Substitutions in a minibinder against a Streptomyces ATP/GTP-binding protein

The binder covers a surface made of loops and a C-terminal strand on an ATP/GTP-binding protein from Streptomyces. Valines, prolines and aromatic rings lie among charged side chains on this surface. The target sequence may represent one domain of the protein.

Target: MEVVAQRAVERLELAEPVIRTSPDEDFVQVVHVPTWIWVESETWDPVSVSASAGGVEVTATARPRKAVWSMGEGGRVVCRGPGTPYSRAYGPGEPSPDCGYTYRRASLSEPGRAYRVSVQVTWDVQWQGAGRSGDVPGLVMEASRDLVVDEVQAVVRR

Starting design, a 69-residue minibinder: GREDLRLTEKGKEGKEKALKKLEKFAEEAEDEEEPELAYTAMAIIELLEDVEEFEIDIDSFLKRLRRAR

At the start, the binder's second helix lies across target loop residues including Pro23, Phe27, Val30, Tyr86 and Pro92. Its short strand pairs with the target's strand at Val155, and its third helix meets the target's Phe27 and Asp150 to Val152. All structures and binding effects described here are computed predictions, not experimental findings. Each design is made from, and compared with, the best design so far, and substitutions always refer to the binder.

1. Arg64Tyr, in the third helix, is predicted to diminish binding. The arginine forms a salt bridge with the target's Asp150, which a neutral tyrosine cannot reproduce. Losing this charge pair is a plausible cause, although the variant cannot be placed reliably on the target. Arg64 stays.

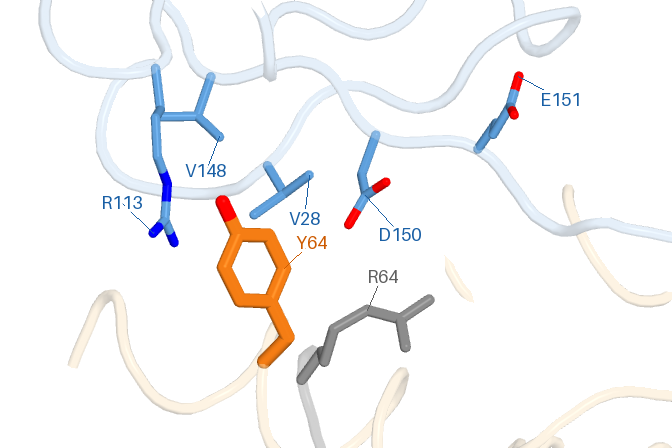
Arg64Tyr, with the old side chain in gray, the new one in orange and target residues, including Asp150 and Glu151, in blue. Each close-up shows one of several predicted models, with close polar atoms joined by dashes; some don't hold up in repeat predictions, and the text doesn't count them.

2. Tyr39Phe/Glu53Tyr/Phe61Tyr gives a poorer predicted binder and is dropped. Beforehand, Tyr39 of the second helix rests against the target's Pro23 and Tyr86, Glu53 of the strand only grazes the target, and Phe61 of the third helix lies against the target's Glu151 and Val152. One interface ring thus loses a hydroxyl and another gains one, but the resulting complex is too uncertain to show which substitution matters.

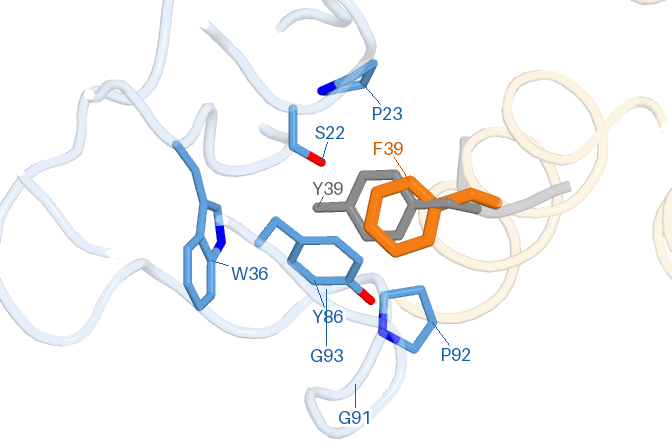
Tyr39Phe among target residues including Pro23, Tyr86 and Pro92.

3. With Ile44Lys, in the second helix, the design is a poorer predicted binder. Isoleucine sits against the target's Val30 and Val152. No dependable arrangement emerges for the lysine variant, possibly because these nonpolar neighbours offer nothing to compensate for burying a charge. The starting design remains in place.

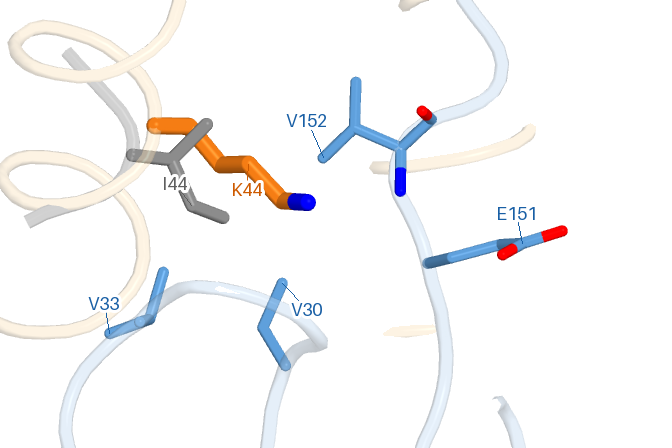
Ile44Lys laid onto the earlier design's pose, near target residues Val30, Val33 and Val152.

4. Pro35Glu, early in the second helix, is predicted to boost binding and is carried forward. Proline hardly reaches the target's Arg88, whereas glutamate forms a salt bridge with it. The binder's Glu55 also gains a salt bridge to the target's Arg157, and its Glu36 no longer sits close to the target's similarly charged Asp24. Better charge pairing seems to outweigh the packing lost by binder residues Glu46 and Val51.

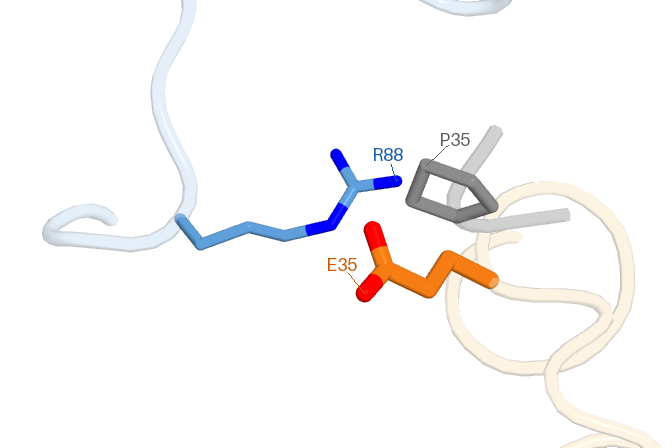
Pro35Glu beside the target's Arg88.

5. Thr40His, in the second helix, is predicted to diminish binding. Threonine lies against the target's Phe27, while histidine instead meets the target's Pro23 and Val30 and hydrogen-bonds to its Val28 backbone. The binder's Leu65 also leaves Phe27, and its Glu36 again approaches the target's Asp24. The larger ring may shift the helices at a cost that its new contacts do not repay, and it is not kept.

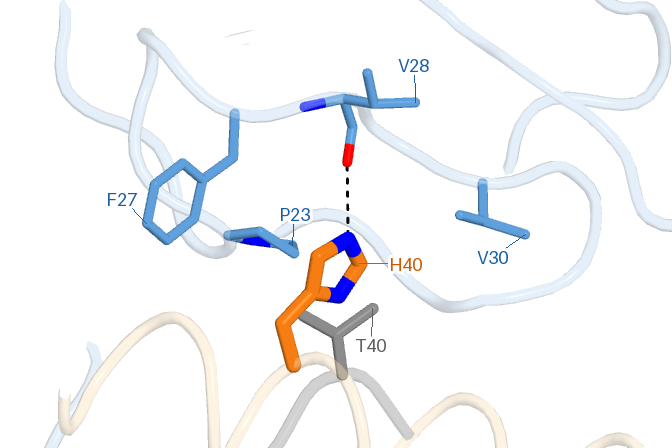
Thr40His with target residues Pro23, Phe27, Val28 and Val30.

6. Glu33Leu/Tyr39Gln/Glu46Gly yields a far poorer predicted binder and is discarded. Glu33, in a loop, has no lasting contact to lose. In the second helix, however, Tyr39 fits against the target's Tyr86, Arg88 and Pro92, and Glu46 hydrogen-bonds to the target's Gly93 backbone. The variant's placement is unresolved, but removing the ring and putting a flexible glycine into the helix could both contribute.

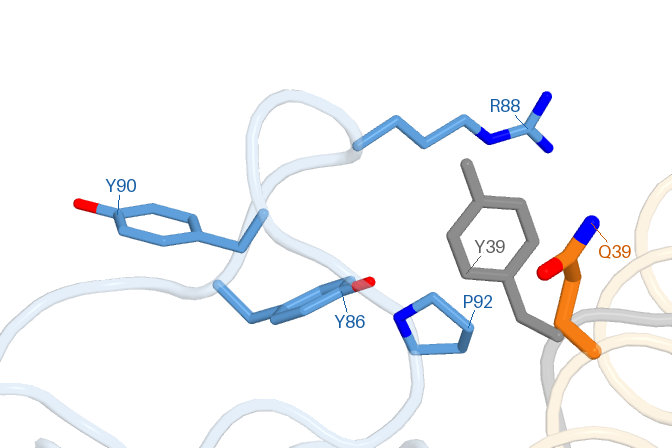
Tyr39Gln with target residues Tyr86, Arg88, Tyr90 and Pro92.

7. Glu36Ile, in the second helix, makes a poorer predicted binder. The glutamate contacts the target's Pro23, Asp24 and Phe27, hydrogen-bonds to the Asp24 backbone and forms a salt bridge with the target's Arg88. Isoleucine keeps only the packing against Asp24 and Phe27. The polar interactions therefore appear valuable despite the acidic neighbour, and Glu36 is retained.

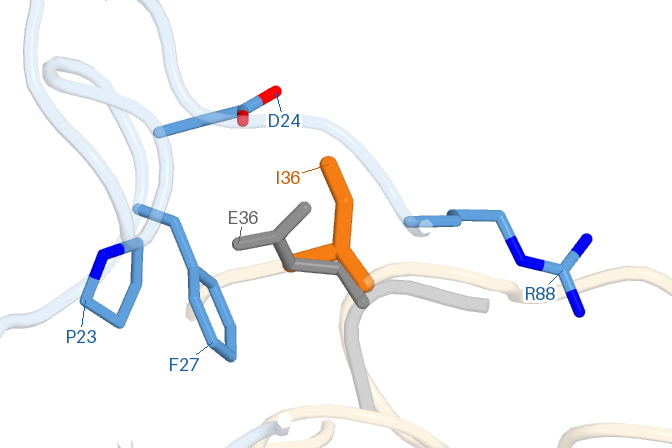
Glu36Ile with target residues Pro23, Asp24, Phe27 and Arg88.

8. Leu7Met, in the first helix, gives a better predicted binder and joins Pro35Glu in the best design so far. Neither leucine nor methionine touches the target consistently, so the contacts do not explain the gain.

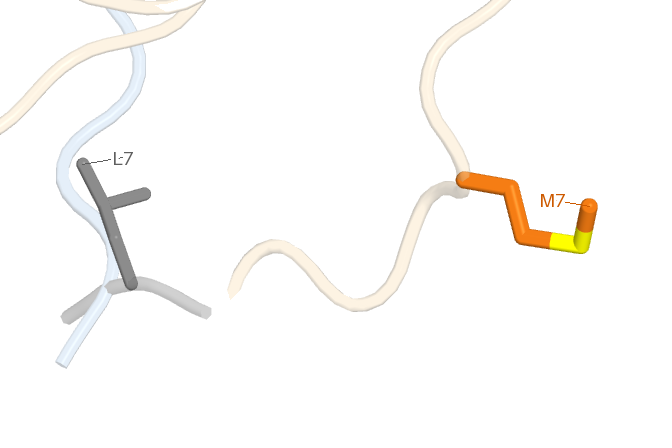
Leu7Met, with the old binder laid onto the new pose and no target residue close enough to draw.

9. Glu35Trp/Glu53Val/Glu55Gln is predicted to boost binding, and all three substitutions are kept. Trp35 lies against the target's Arg88 without the former salt bridge, and Val53 remains marginal to the interface. Gln55 gives up the salt bridge to the target's Arg157, but keeps its backbone hydrogen bond to the target's Val155 and adds packing there. The binder's Tyr39 and Phe54 gain hydrogen bonds to the target backbone at Arg88 and Val155, respectively. These may outweigh some lost packing and the return of the binder's Glu36 toward the target's Asp24, though no single substitution can be credited.

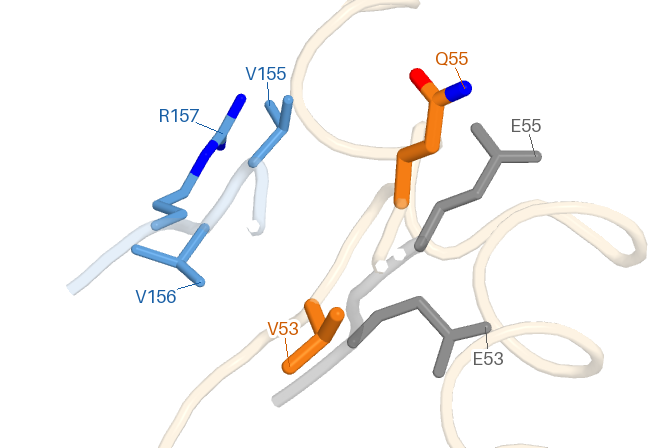
Glu55Gln and Glu53Val alongside target residues Val155, Val156 and Arg157.

10. Trp35Phe/Gln55Glu/Arg64Glu produces a poorer predicted binder and is set aside. The smaller Phe35 only brushes the target's Arg88, while Glu55 preserves the glutamine's contacts. Glu64 loses the arginine's salt bridge to the target's Asp150 and its hydrogen bond to the target's Glu151 backbone, leaving a negative charge beside Asp150. Repulsion there is a likely contributor, and design 1 also points to the value of this arginine.

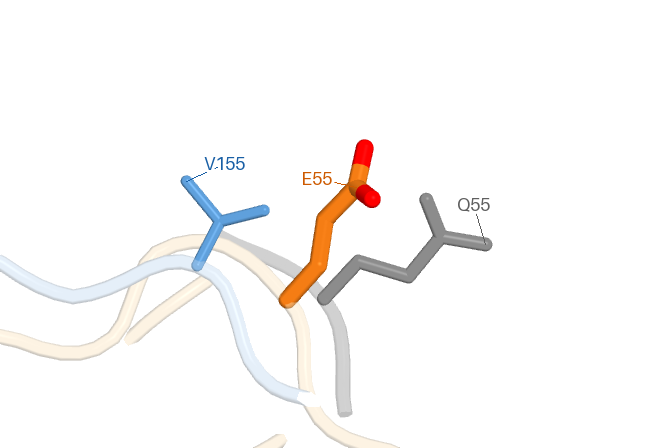
Gln55Glu next to the target's Val155.

11. Glu36Ala/Val53Trp/Gln55Leu is predicted to diminish binding greatly and is not adopted. Alanine cannot make the hydrogen bond that Glu36 forms with the target's Asp24 backbone. In the strand, a bulky tryptophan replaces a valine that scarcely meets the target, and leucine replaces a glutamine resting on the target's Val155. The new contacts cannot be assigned with confidence, but a cost from losing Glu36 would agree with design 7.

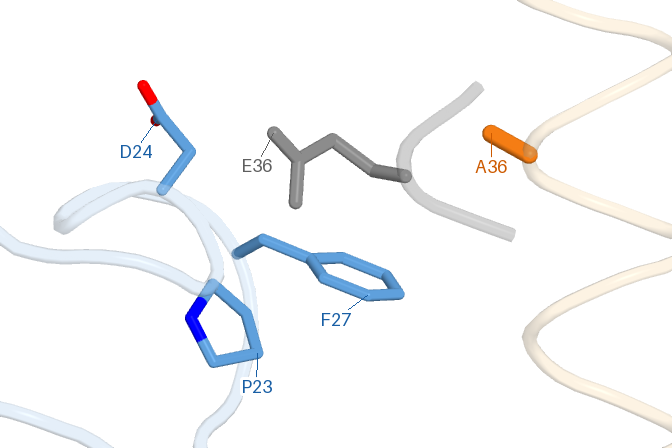
Glu36Ala laid onto the earlier design's pose, with target residues Pro23, Asp24 and Phe27.

12. Asp4Arg, in the first helix, leaves predicted binding essentially unchanged. Aspartate forms a salt bridge with the target's Arg157, and arginine makes no persistent contact. That bridge appears dispensable, but the substitution offers no gain and is not carried forward.

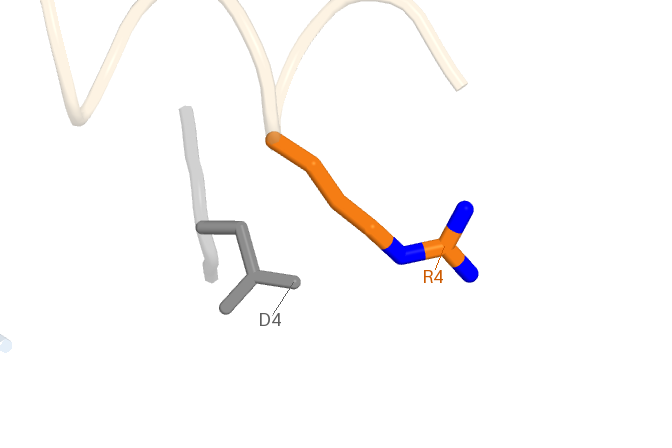
Asp4Arg, with the old binder laid onto the new pose and no target residue within drawing range.

13. With Glu52Arg, in the strand, the design is a far poorer predicted binder. Both residues make a backbone hydrogen bond with the target's Arg157, but only glutamate also nestles against it. The new positive charge is probably repelled by the target's Arg157 and Arg158, which could explain so large an effect from a modest change in contacts. Glu52 stays.

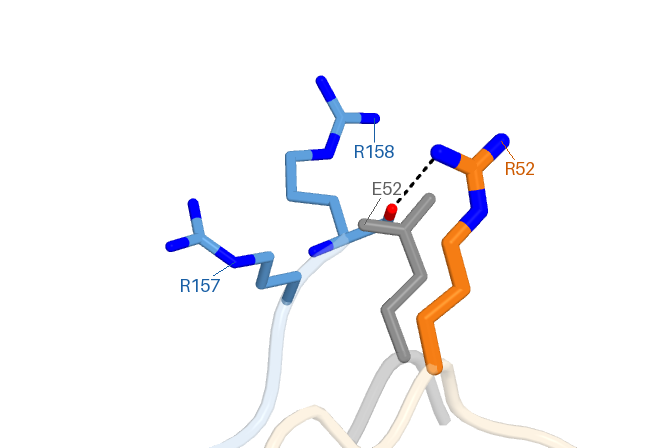
Glu52Arg with target residues Arg157 and Arg158.

14. Arg6Met/Glu36Ile/Ile58Asp is predicted to diminish binding sharply and is dropped. Met6, in the first helix, gains only a glancing contact with the target's Arg157. Ile36 again lacks the hydrogen bond to the target's Asp24, and Asp58, in the third helix, loses isoleucine's nonpolar contact with the target's Val152. Packing along the binder's strand also rearranges. The losses at positions 36 and 58 may add together, although their shares cannot be separated.

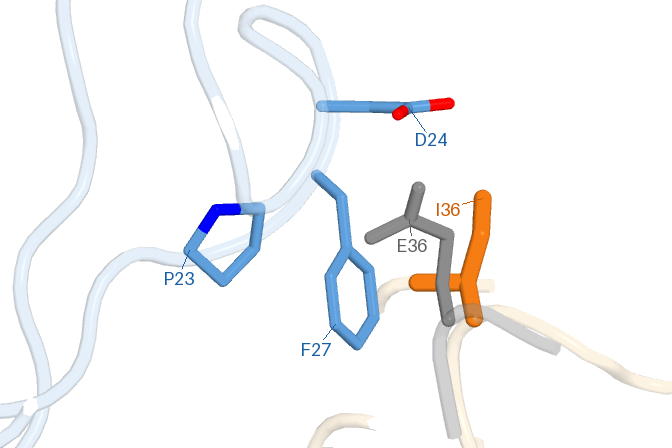
Glu36Ile with target residues Pro23, Asp24 and Phe27.

15. Gly1Arg/Ile44Val/Arg67Lys gives a better predicted binder, which becomes the best design so far. Position 1, at the N terminus, and position 67, in the third helix, have no regular target contact before or after. Val44 stays nonpolar, unlike the lysine of design 3, but touches the target's Val30 and Val152 more lightly than isoleucine does. These contacts leave the improvement unexplained.

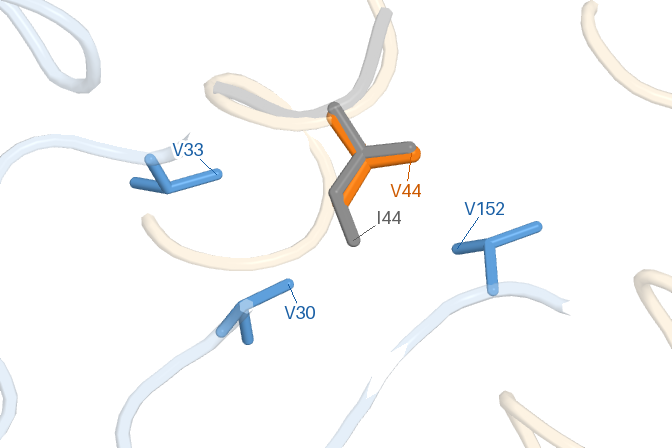
Ile44Val with target residues Val30, Val33 and Val152.

16. Glu3Leu, in the first helix, makes a comparable predicted binder and is not kept. Neither side chain engages the target in a sustained way, which is consistent with an exchange of charge for hydrophobicity having little effect here.

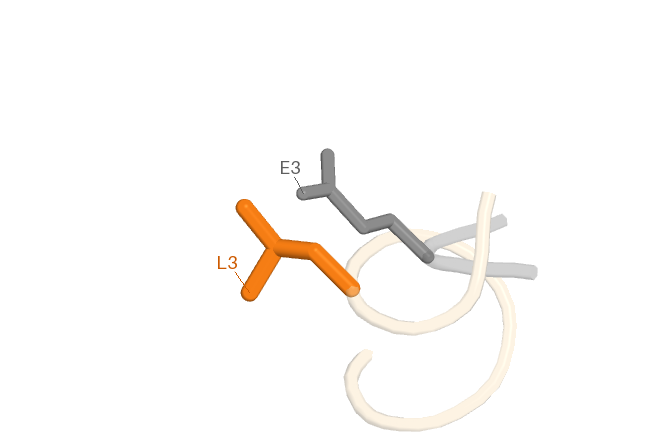
Glu3Leu, with no target residue near enough to be shown.

17. Thr40Met/Glu52Asp/Ala68Arg results in a far poorer predicted binder and is discarded. Met40 trades the target's Phe27 for its Pro23, Val30 and Val33. Arg68, in the third helix, likewise leaves Phe27 for the target's Val28 and Val148. The shorter Asp52 retains backbone pairing and packing with the target's Arg157, but loses the salt bridge that Glu52 now makes. The changes at positions 40 and 52 echo designs 5 and 13, though any of the three may contribute.

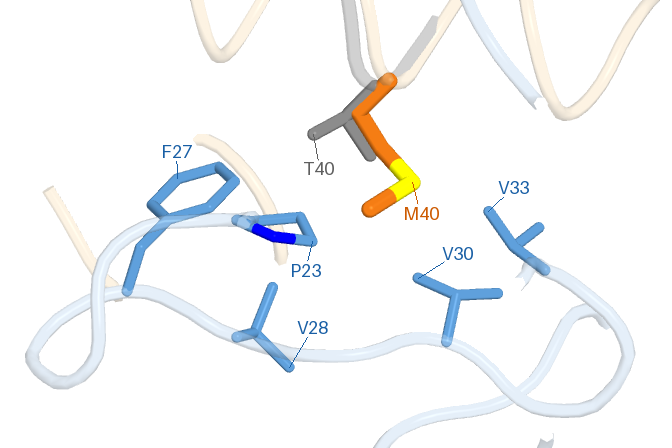
Thr40Met among target residues including Pro23, Phe27, Val30 and Val33.

18. Phe54Leu/Gln55Phe/Leu65Ile has little effect on predicted binding and is not adopted. Leu54 and Phe55 preserve backbone hydrogen bonding and packing with the target's Val155, although Leu54 no longer reaches the target's Val156. Ile65, in the third helix, takes over leucine's contact with the target's Phe27. These side chains seem to allow some variation while the strand pairing holds.

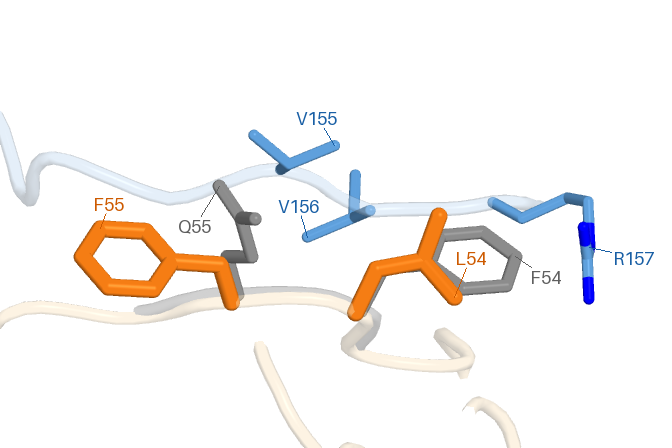
Phe54Leu and Gln55Phe alongside target residues Val155, Val156 and Arg157.

19. Phe54Ile/Gln55Ile/Ile56Tyr, all in the strand, is predicted to diminish binding and is set aside. Ile54 keeps its backbone hydrogen bond to the target's Val155 but packs less widely, and Ile55 loses its own bond to that residue. Tyr56 leaves the target's Val152 and Ala154 and pairs with the target's Gln153 backbone in place of the binder's Asp57. Together, these changes suggest that the strand slips into a less favorable alignment.

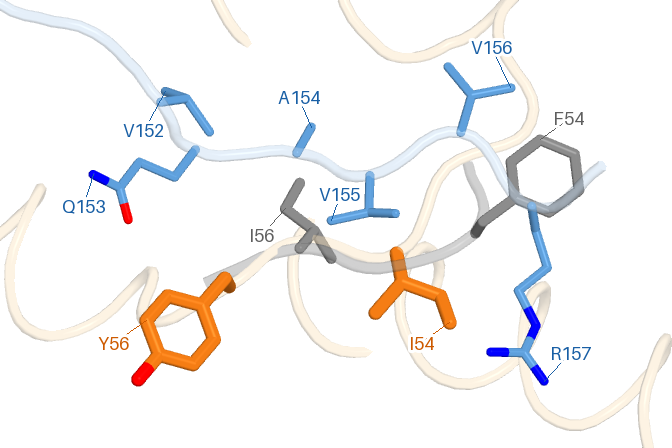
Phe54Ile and Ile56Tyr alongside target residues Val152 to Arg157.

Design 15 is the best overall and a far better predicted binder than the starting design, from which it differs by Gly1Arg/Leu7Met/Pro35Trp/Ile44Val/Glu53Val/Glu55Gln/Arg67Lys.

Final design: RREDLRMTEKGKEGKEKALKKLEKFAEEAEDEEEWELAYTAMAVIELLEDVEVFQIDIDSFLKRLRKAR

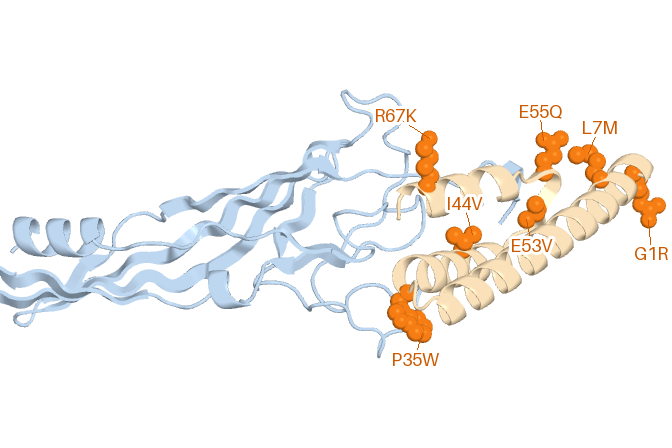
The final complex, with the target in pale blue, the binder in pale orange and side chains that differ from the start as orange spheres.

Against this target, the predictions favor a binder that pairs a strand with the target's Gln153 to Arg157 and lays helices over the neighbouring loops. Binder positions 52, 54, 55 and 57 supply the backbone hydrogen bonds, with some freedom of side chain at 54 and 55. The favored charges are glutamate at 52 for the target's Arg157, arginine at 64 for its Asp150, and glutamate at 36 for its Asp24 backbone.

The modelled packing relies on the binder's nonpolar Ile56, Ile58 and Phe61 around the target's Val152, and on its Leu37, Thr40, Leu65 and Ala68 around the target's Phe27. Tyrosine at binder position 39 suits the target's loop from Tyr86 to Pro92, and either glutamate or tryptophan at 35 can engage the target's Arg88. Position 44 suits valine or isoleucine, and position 40 a small side chain such as threonine. The predictions argue against positive charge at 44 or 52, bulk at 40, nonpolar replacements at 36, loss of the arginine at 64, and combinations that shift the strand pairing.